Client: My target is a DUF1795 domain-containing protein from Methylobacterium: MPMSRSSRGGLPILVTGMLLCGPASAGSPVQHYSNDRFGFSVDLPAELIAEPPPDNGDGQAFHAPDNTLRVTVSGLNNALDQTLTDFIASDRARCRHQPPDYLLERPDRIVFSCMTADGILYQKTIRSGRGTDTAFVSLRIRYPASEKARWQAAVVTASNTFRILASARER

The starting design is a 66-residue minibinder: MISLEEAIAKYGSEVLGRLLELIKKNGDDTKFSDVAEFLGETGDPDKSAEEMYEDFRKFLKEKKKQ

Modelled complex:
């Protein structure tokens, strides 16, 4: 379908295009990631490049074209029956300072952000499931401190949209 | 000691998840910190989870000799 033939659908597409000028210019475009194996989803900047996914569908890594942002989302079964605090302890230990610059602790999730040797880490980890079928899903975002102003809105959007899907919560 | 993020990057969630399941299945009273120490010191990302599980058992035996 060449673009020049869009004239036949141009009226509806042009009207849609005018609507896109409004809503598209109002916010950053996003791509939606959904993980069926662990039942979570997140919205990330559309410009991020997805890296080859792992064979088993446990997660996905993404990077900005200029490599100033790296995002990893993943699930892992809580095979060792750890608390949320214990689960994230090794990641949190990478913070140059304790406590982290930002820390939110809730019964089913922990969010922290700190400077590490490799720039800023922002992490959100959510406990999924109950009893013996517990898993943890994690959003990890890394960027240089010099890029914080550039990426802050994307971090907020990713964190606010990183969630357990309703079917996973009932498992 | 390796972080969970570094372990996922180096080994993949699939292999790491399978290794943890093998540890649980065999009734070991193992903390994740022992696994993180193993993965940082002697883990081999080119091995299967089953091969790493056998290496992990050897690692724990050497640790107990101290």
């Amino acid at each position: 379908m060449p673009m020049s033939r869009s004239s036949r659908g141009g009226l509806p597409i042009l009207v849609t295009g005018m609507l896109l000028c409004g809503p598209a210019s109002a916010g950053s475009p996003v791509q939606h990631y959904s993980n069926d194996r662990f039942g979570f989803s997140v919205d990330l900047p559309a410009e991020l490049i997805a890296e080859p996914p792992p064979d088993n569908g446990d997660g996905q890594a993404f990077h900005a074209p200029d490599n100033t942002l790296r995002v990893t989302v993943s699930g892992l079964n809580n095979a060792l029956d750890q608390t949320l605090t214990d689960f994230i302890a090794s990641d949190r230990a990478r913070c140059r300072h304790q406590p982290p610059d930002y820390l939110l602790e809730r019964p089913d999730r922990i969010v922290f952000s700190c400077m590490t040797a490799d720039g800023i880490l922002y992490q959100k980890t959510i406990r999924s499931g109950r009893g013996t079928d517990t898993a943890f899903v994690s959003l990890r975002i890394r960027y240089p401190a010099s890029e914080k102003a550039r990426w802050q809105a994307a971090v907020v959007t990713a964190s606010n949209t990183f969630r357990i899907l309703a079917s996973a919560r009932e498992r | 000691m390796i972080s969970l993020e570094e372990a996922i990057a180096k080994y993949g969630s699939e292999v790491l998840g399978r290794l943890l399941e093998l540890i649980k299945k065999n009734g070991d009273d193992t903390k994740f910190s022992d696994v993180a120490e193993f993965l940082g010191e002697t883990g081999d990302p080119d091995k299967s989870a089953e091969e790493m599980y056998e290496d992990f058992r050897k690692f724990l035996k050497e640790k107990k000799k101290q």

How does it sit?

Consultant: All structures and outcomes here are computed predictions, untested by experiment. On the binder's first helix, L4 rests against target L76 and F87, while E5 and E6 form salt bridges with target R142 and R94. The second helix runs from target N56 and D58 to L80, where binder L20 and I23 gather with F32 of the third helix. Each step is compared with the parent, the best design so far.

Client: If I change M to E at position 1 and F to S at position 32, does binding go down?

Consultant: Yes, predicted binding drops sharply. In the parent, M1 makes a backbone hydrogen bond to target R94, and F32 lies against target L80 and Q82. The variant cannot be placed reliably. Losing the aromatic ring is a plausible cause, but neither substitution is isolated.

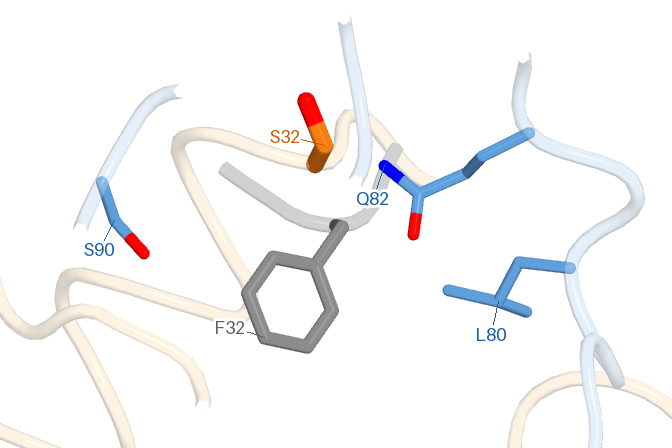
F to S at position 32, overlaid on the parent's pose near target L80 and Q82, with the old side chain gray, the new one orange and target residues blue. In every panel, a dashed line is a polar contact in that particular model; the text goes by what most predictions agree on, which may be fewer bonds.

Client: What is the net effect of S to D at position 3 with L to I at position 4?

Consultant: A net loss in predicted binding. Binder S3, just before the first helix, touches target S90 and R94, and L4 hydrogen-bonds through the backbone to target S90 and D91. The new pose is uncertain, though added charge or branching near the backbone could disturb this fit.

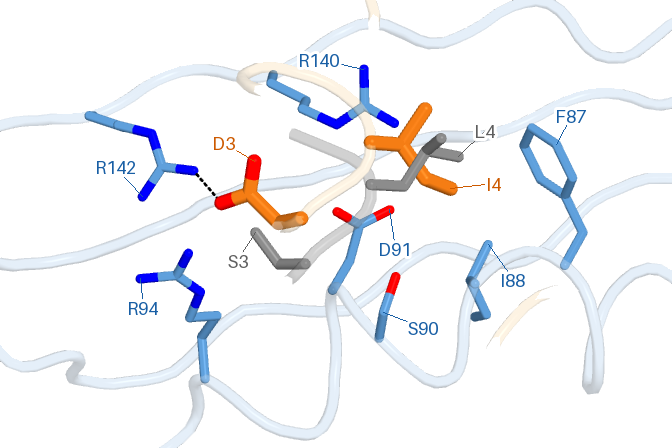
S to D at position 3 and L to I at position 4, near target F87, S90, D91 and R94.

Client: Is L to G at position 20 an improvement or a regression?

Consultant: A large predicted regression, with no dependable pose. Glycine removes the side chain that covers target L76 and L80, and may also loosen the second helix.

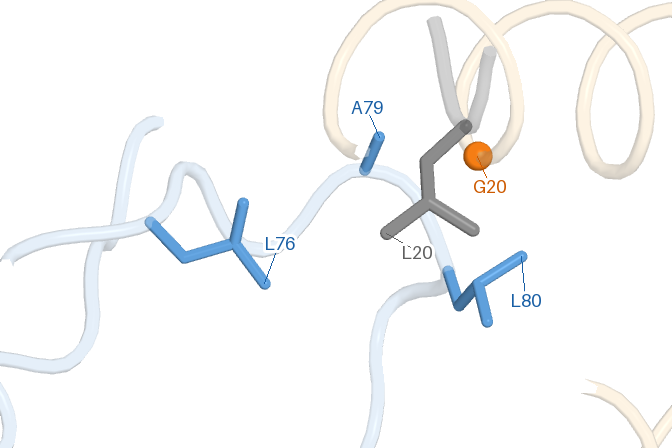
L to G at position 20, near target L76, A79 and L80.

Client: Does S to A at position 13 with E to D at position 21 tend to improve or spoil binding?

Consultant: It is expected to spoil it badly. On the parent's second helix, S13 meets target D58 and E21 hydrogen-bonds to target N77. Removing the hydroxyl or shortening the acid could cost polar contacts, but there is no trustworthy pose to check.

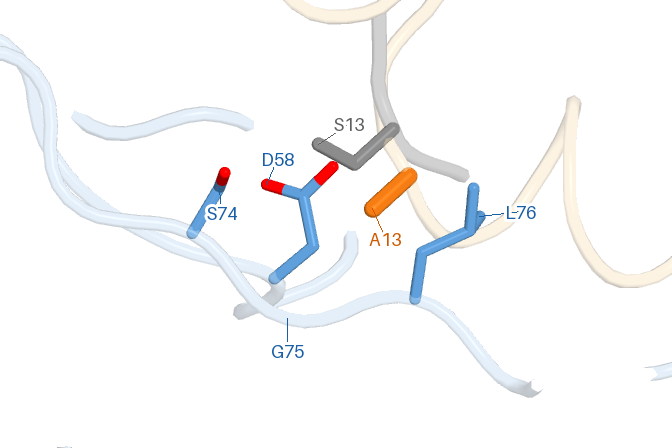
S to A at position 13, near target D58 and G75.

Client: Is the binder worse after S to N at position 13 and L to R at position 20?

Consultant: Yes, it is predicted to bind far worse. Asparagine needs more room beside target D58, and arginine brings charge to the hydrophobic target L76 and L80. Either might explain why no clear pose emerges.

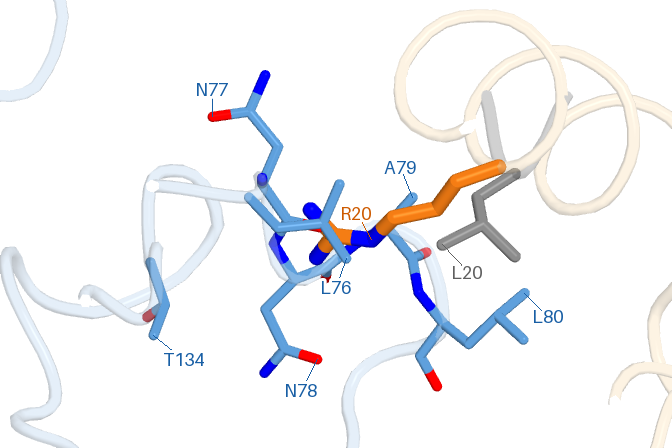
L to R at position 20, overlaid on the parent's pose near target L76 and L80.

Client: Does L to W at position 20 make it stick better?

Consultant: No, modelled binding is much worse, and the placement is uncertain. Tryptophan is hydrophobic but bulky. Taken with glycine, this suggests that target L76 and L80 suit a side chain of about leucine's size.

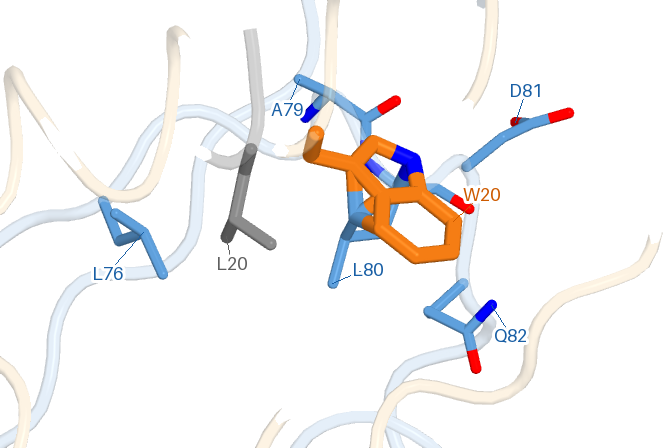
L to W at position 20, near target L76, A79 and L80.

Client: If I change L to M at position 4, does binding go down?

Consultant: No, predicted binding rises greatly, and this becomes the parent. M4 keeps the contact with target F87 and the backbone hydrogen bonds to S90 and D91, but leaves target L76. Binder K24 now reaches target L80, and binder F32 gains target D86 and F136. The flexible, unbranched methionine may let the other helices settle closer.

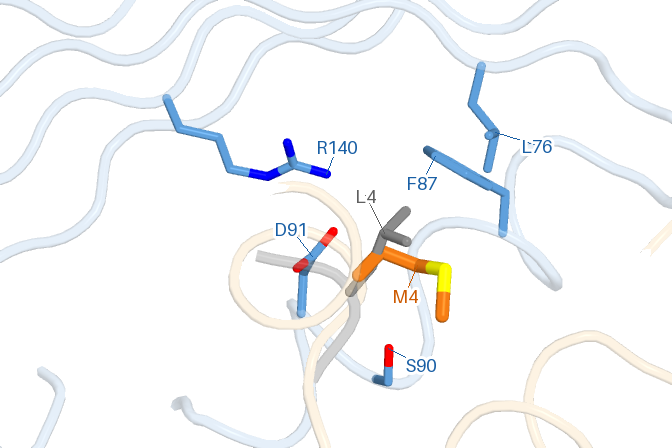
L to M at position 4, near target L76, F87, S90 and D91.

Client: What is the net effect of S to D at position 3 with K to E at position 24?

Consultant: A heavy predicted loss. In this parent, S3 touches target D91 and R94, while K24, on the second helix, lies across target A79 and L80. The variant has no reliable pose. Both substitutions add negative charge, which target D91 and D81 might repel.

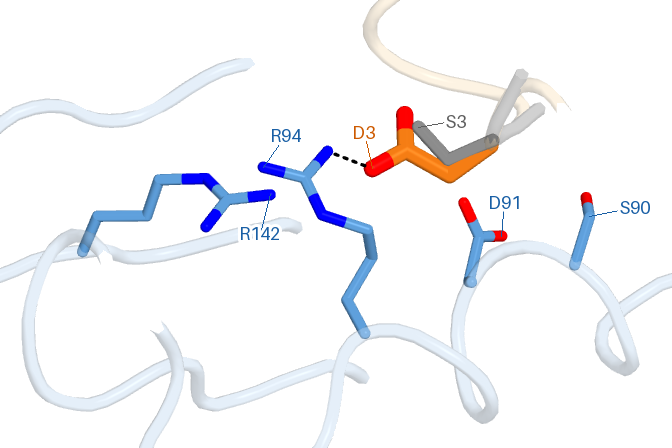
S to D at position 3, near target S90, D91 and R94.

Client: Is S to K at position 13 with T to H at position 30 an improvement or a regression?

Consultant: A severe predicted regression, leaving the pose unresolved. Binder S13 nestles against target F38 and D58 and hydrogen-bonds to the backbone of target G75, whereas binder T30, in a loop, only grazes target L80 and Q82. Crowding by lysine seems likely, though histidine may contribute.

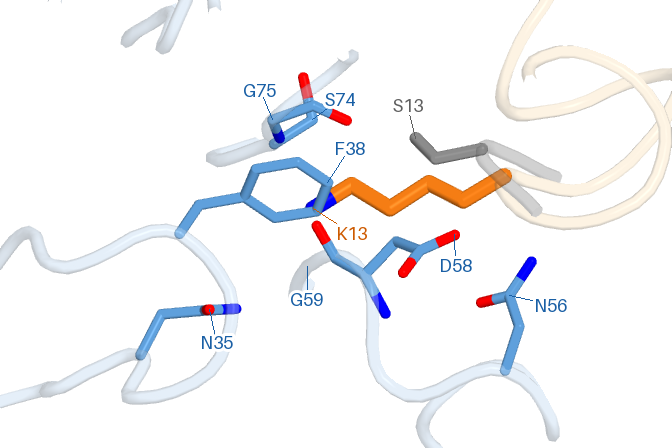
S to K at position 13, overlaid on the parent's pose near target F38, D58 and G75.

Client: Does E to V at position 21 with K to I at position 31 improve or spoil binding?

Consultant: It is predicted to spoil it. Position 21 only brushes target A79 either way. Binder loop residue K31 leans on target Q82, whereas isoleucine finds no lasting partner. Binder K24 gains a salt bridge to target D81 but leaves A79, and binder L20 loses target L76, so lost packing may outweigh the new bridge.

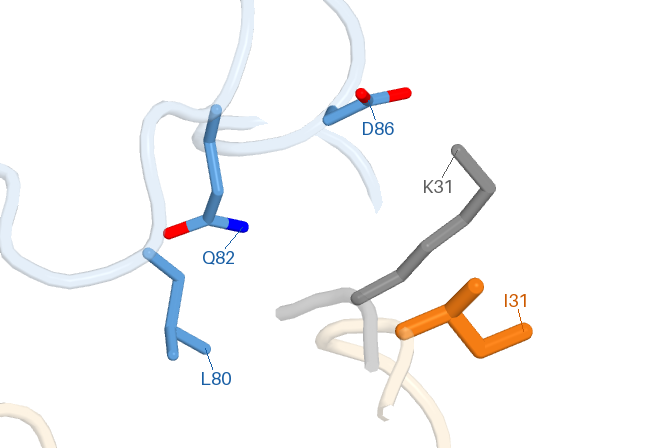
K to I at position 31, near target L80, Q82 and D86.

Client: Is the binder worse after I to K at position 23?

Consultant: Yes, computed binding is far worse, with no convincing pose. I23 helps cover target L80, and a charged side chain is probably a poor partner for that leucine.

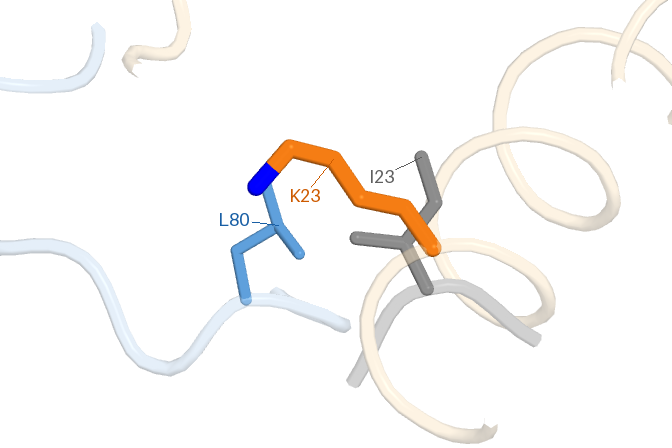
I to K at position 23, near target L80.

Client: Does E to D at position 5 with G to W at position 17 make it stick better?

Consultant: No, predicted binding is much worse. D5 keeps the salt bridge to target R142 and touches T72, but loses the backbone hydrogen bond to target D91. On the second helix, G17 skims target L76 and A79, while tryptophan meets target N77. Binder M1 loses its bond to target R94, and binder K24 leaves target L80. The shorter acid or the larger ring could be shifting the binder.

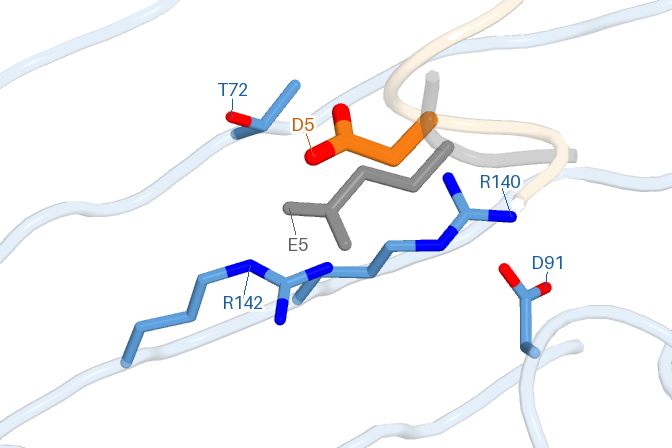
E to D at position 5, near target T72, D91, R140 and R142.

Client: If I change S to T at position 3 and L to I at position 20, does binding go down?

Consultant: Yes, it drops steeply in the prediction. T3 adds target S90 to serine's contacts. I20 keeps target L80 but trades L76 for A79, and binder I23 loses target L80. Disturbed hydrophobic packing may be responsible, although the substitutions are not separated.

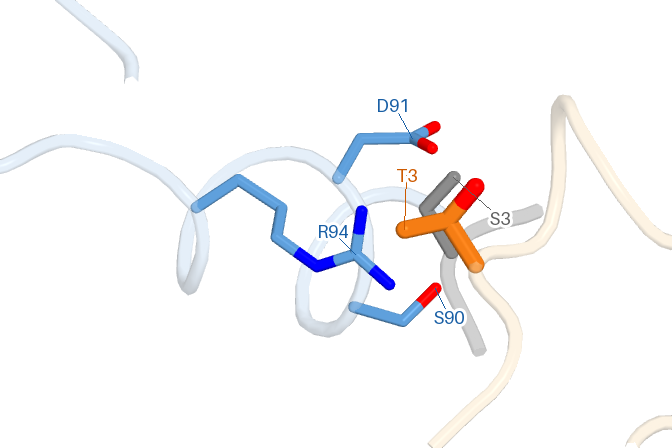
S to T at position 3, near target S90, D91 and R94.

Client: What is the net effect of M to L at position 4 with L to F at position 20?

Consultant: A net loss in modelled binding. L4 keeps methionine's contacts, but F20 holds only target L80, losing L76, and binder F32 loses target D86 and F87. The earlier single substitution favors methionine at position 4, so phenylalanine's share is unclear.

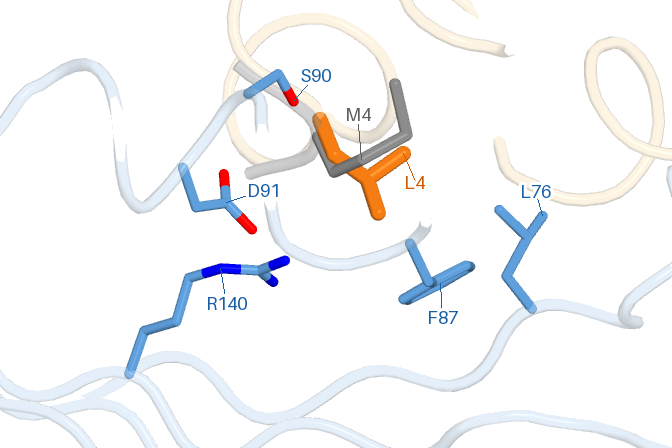
M to L at position 4, near target F87, S90 and D91.

Client: Is I to M at position 8 with A to S at position 36 an improvement or a regression?

Consultant: A predicted regression. On the first helix, M8 presses on target L76, which I8 hardly reaches. Position 36, on the third helix, stays at the fringe of target S90. Binder M4 also gains target L76 while binder L20 loses it, perhaps through competition for space, and binder M1 loses its hold on target S90 and R94.

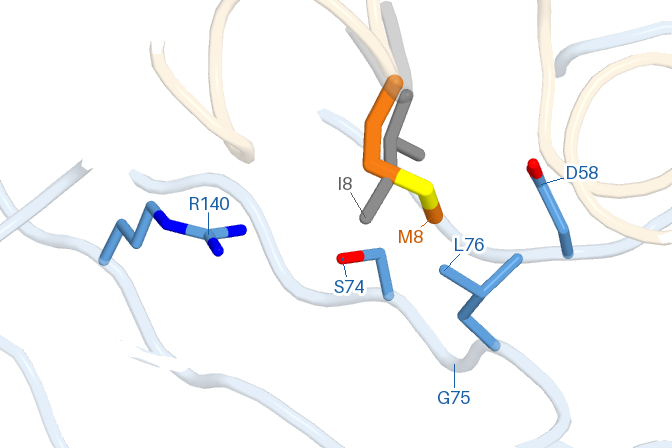
I to M at position 8, near target S74, L76 and R140.

Client: Does S to T at position 3 with E to D at position 14 improve or spoil binding?

Consultant: It is predicted to improve it, and both substitutions enter the parent. T3 again adds target S90. D14, on the second helix, keeps glutamate's salt bridge to target R37 and contact with N56, and binder I8 settles onto target L76. Neither substitution earns sole credit, but threonine's presence here suggests that I20 drove the loss in its earlier pairing.

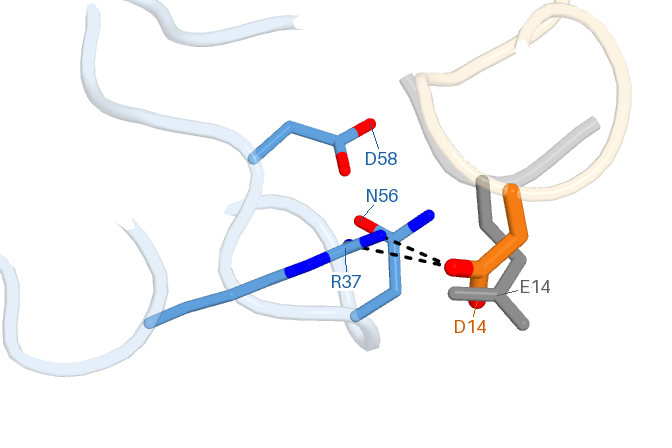
E to D at position 14, near target R37, N56 and D58.

Client: Is the binder worse after I to M at position 2 and V to K at position 15?

Consultant: No, it is expected to bind better, and both are kept. Position 2, in the opening loop, only grazes target S90 and R94 either way, and position 15, on the second helix, has no stable target contact. Binder S33 gains a hydrogen bond to target D86, but the substituted residues' own contacts don't explain the gain.

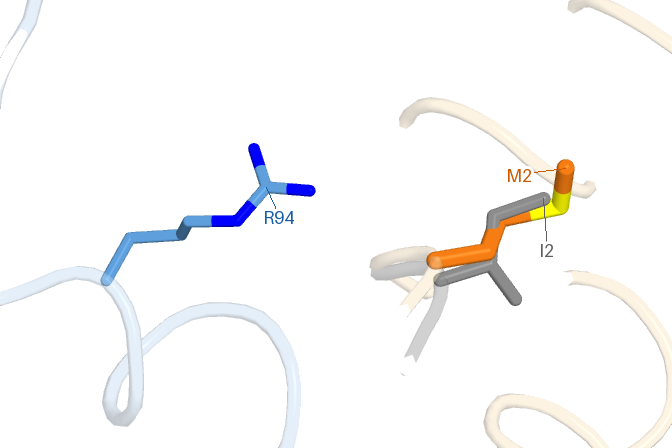
I to M at position 2, near target R94.

Client: Which design ranks best overall?

Consultant: That one, with predicted binding far above the start. It carries M2, T3, M4, D14 and K15: MMTMEEAIAKYGSDKLGRLLELIKKNGDDTKFSDVAEFLGETGDPDKSAEEMYEDFRKFLKEKKKQ

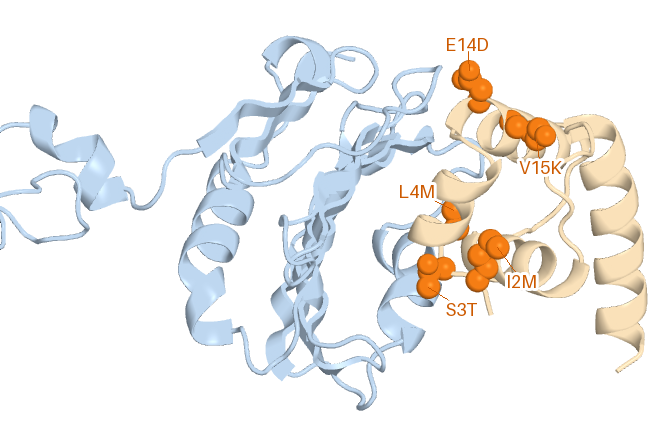
The final complex, with the target pale blue, the binder pale orange and side chains that differ from the start as orange spheres.

Client: What does this target want from a binder?

Consultant: The predictions favor a fitted hydrophobic center: binder M4 on target F87, binder I8, L16 and L20 on target L76, and binder L20, I23 and K24 around target L80. The binder's aromatic F32 spans target L80, F87 and F136.

Around that center, they favor acids at binder positions 5, 6 and 14, facing target R142, R94 and R37 respectively, and small hydroxyl side chains at 3, 13 and 33, beside target S90, G75 and D86.

They argue most directly against glycine or tryptophan at binder position 20, lysine at 23, and leucine in place of methionine at 4. Acids at 3 or 24 and replacements for binder S13 or F32 also look unfavorable, though that evidence comes only from paired substitutions.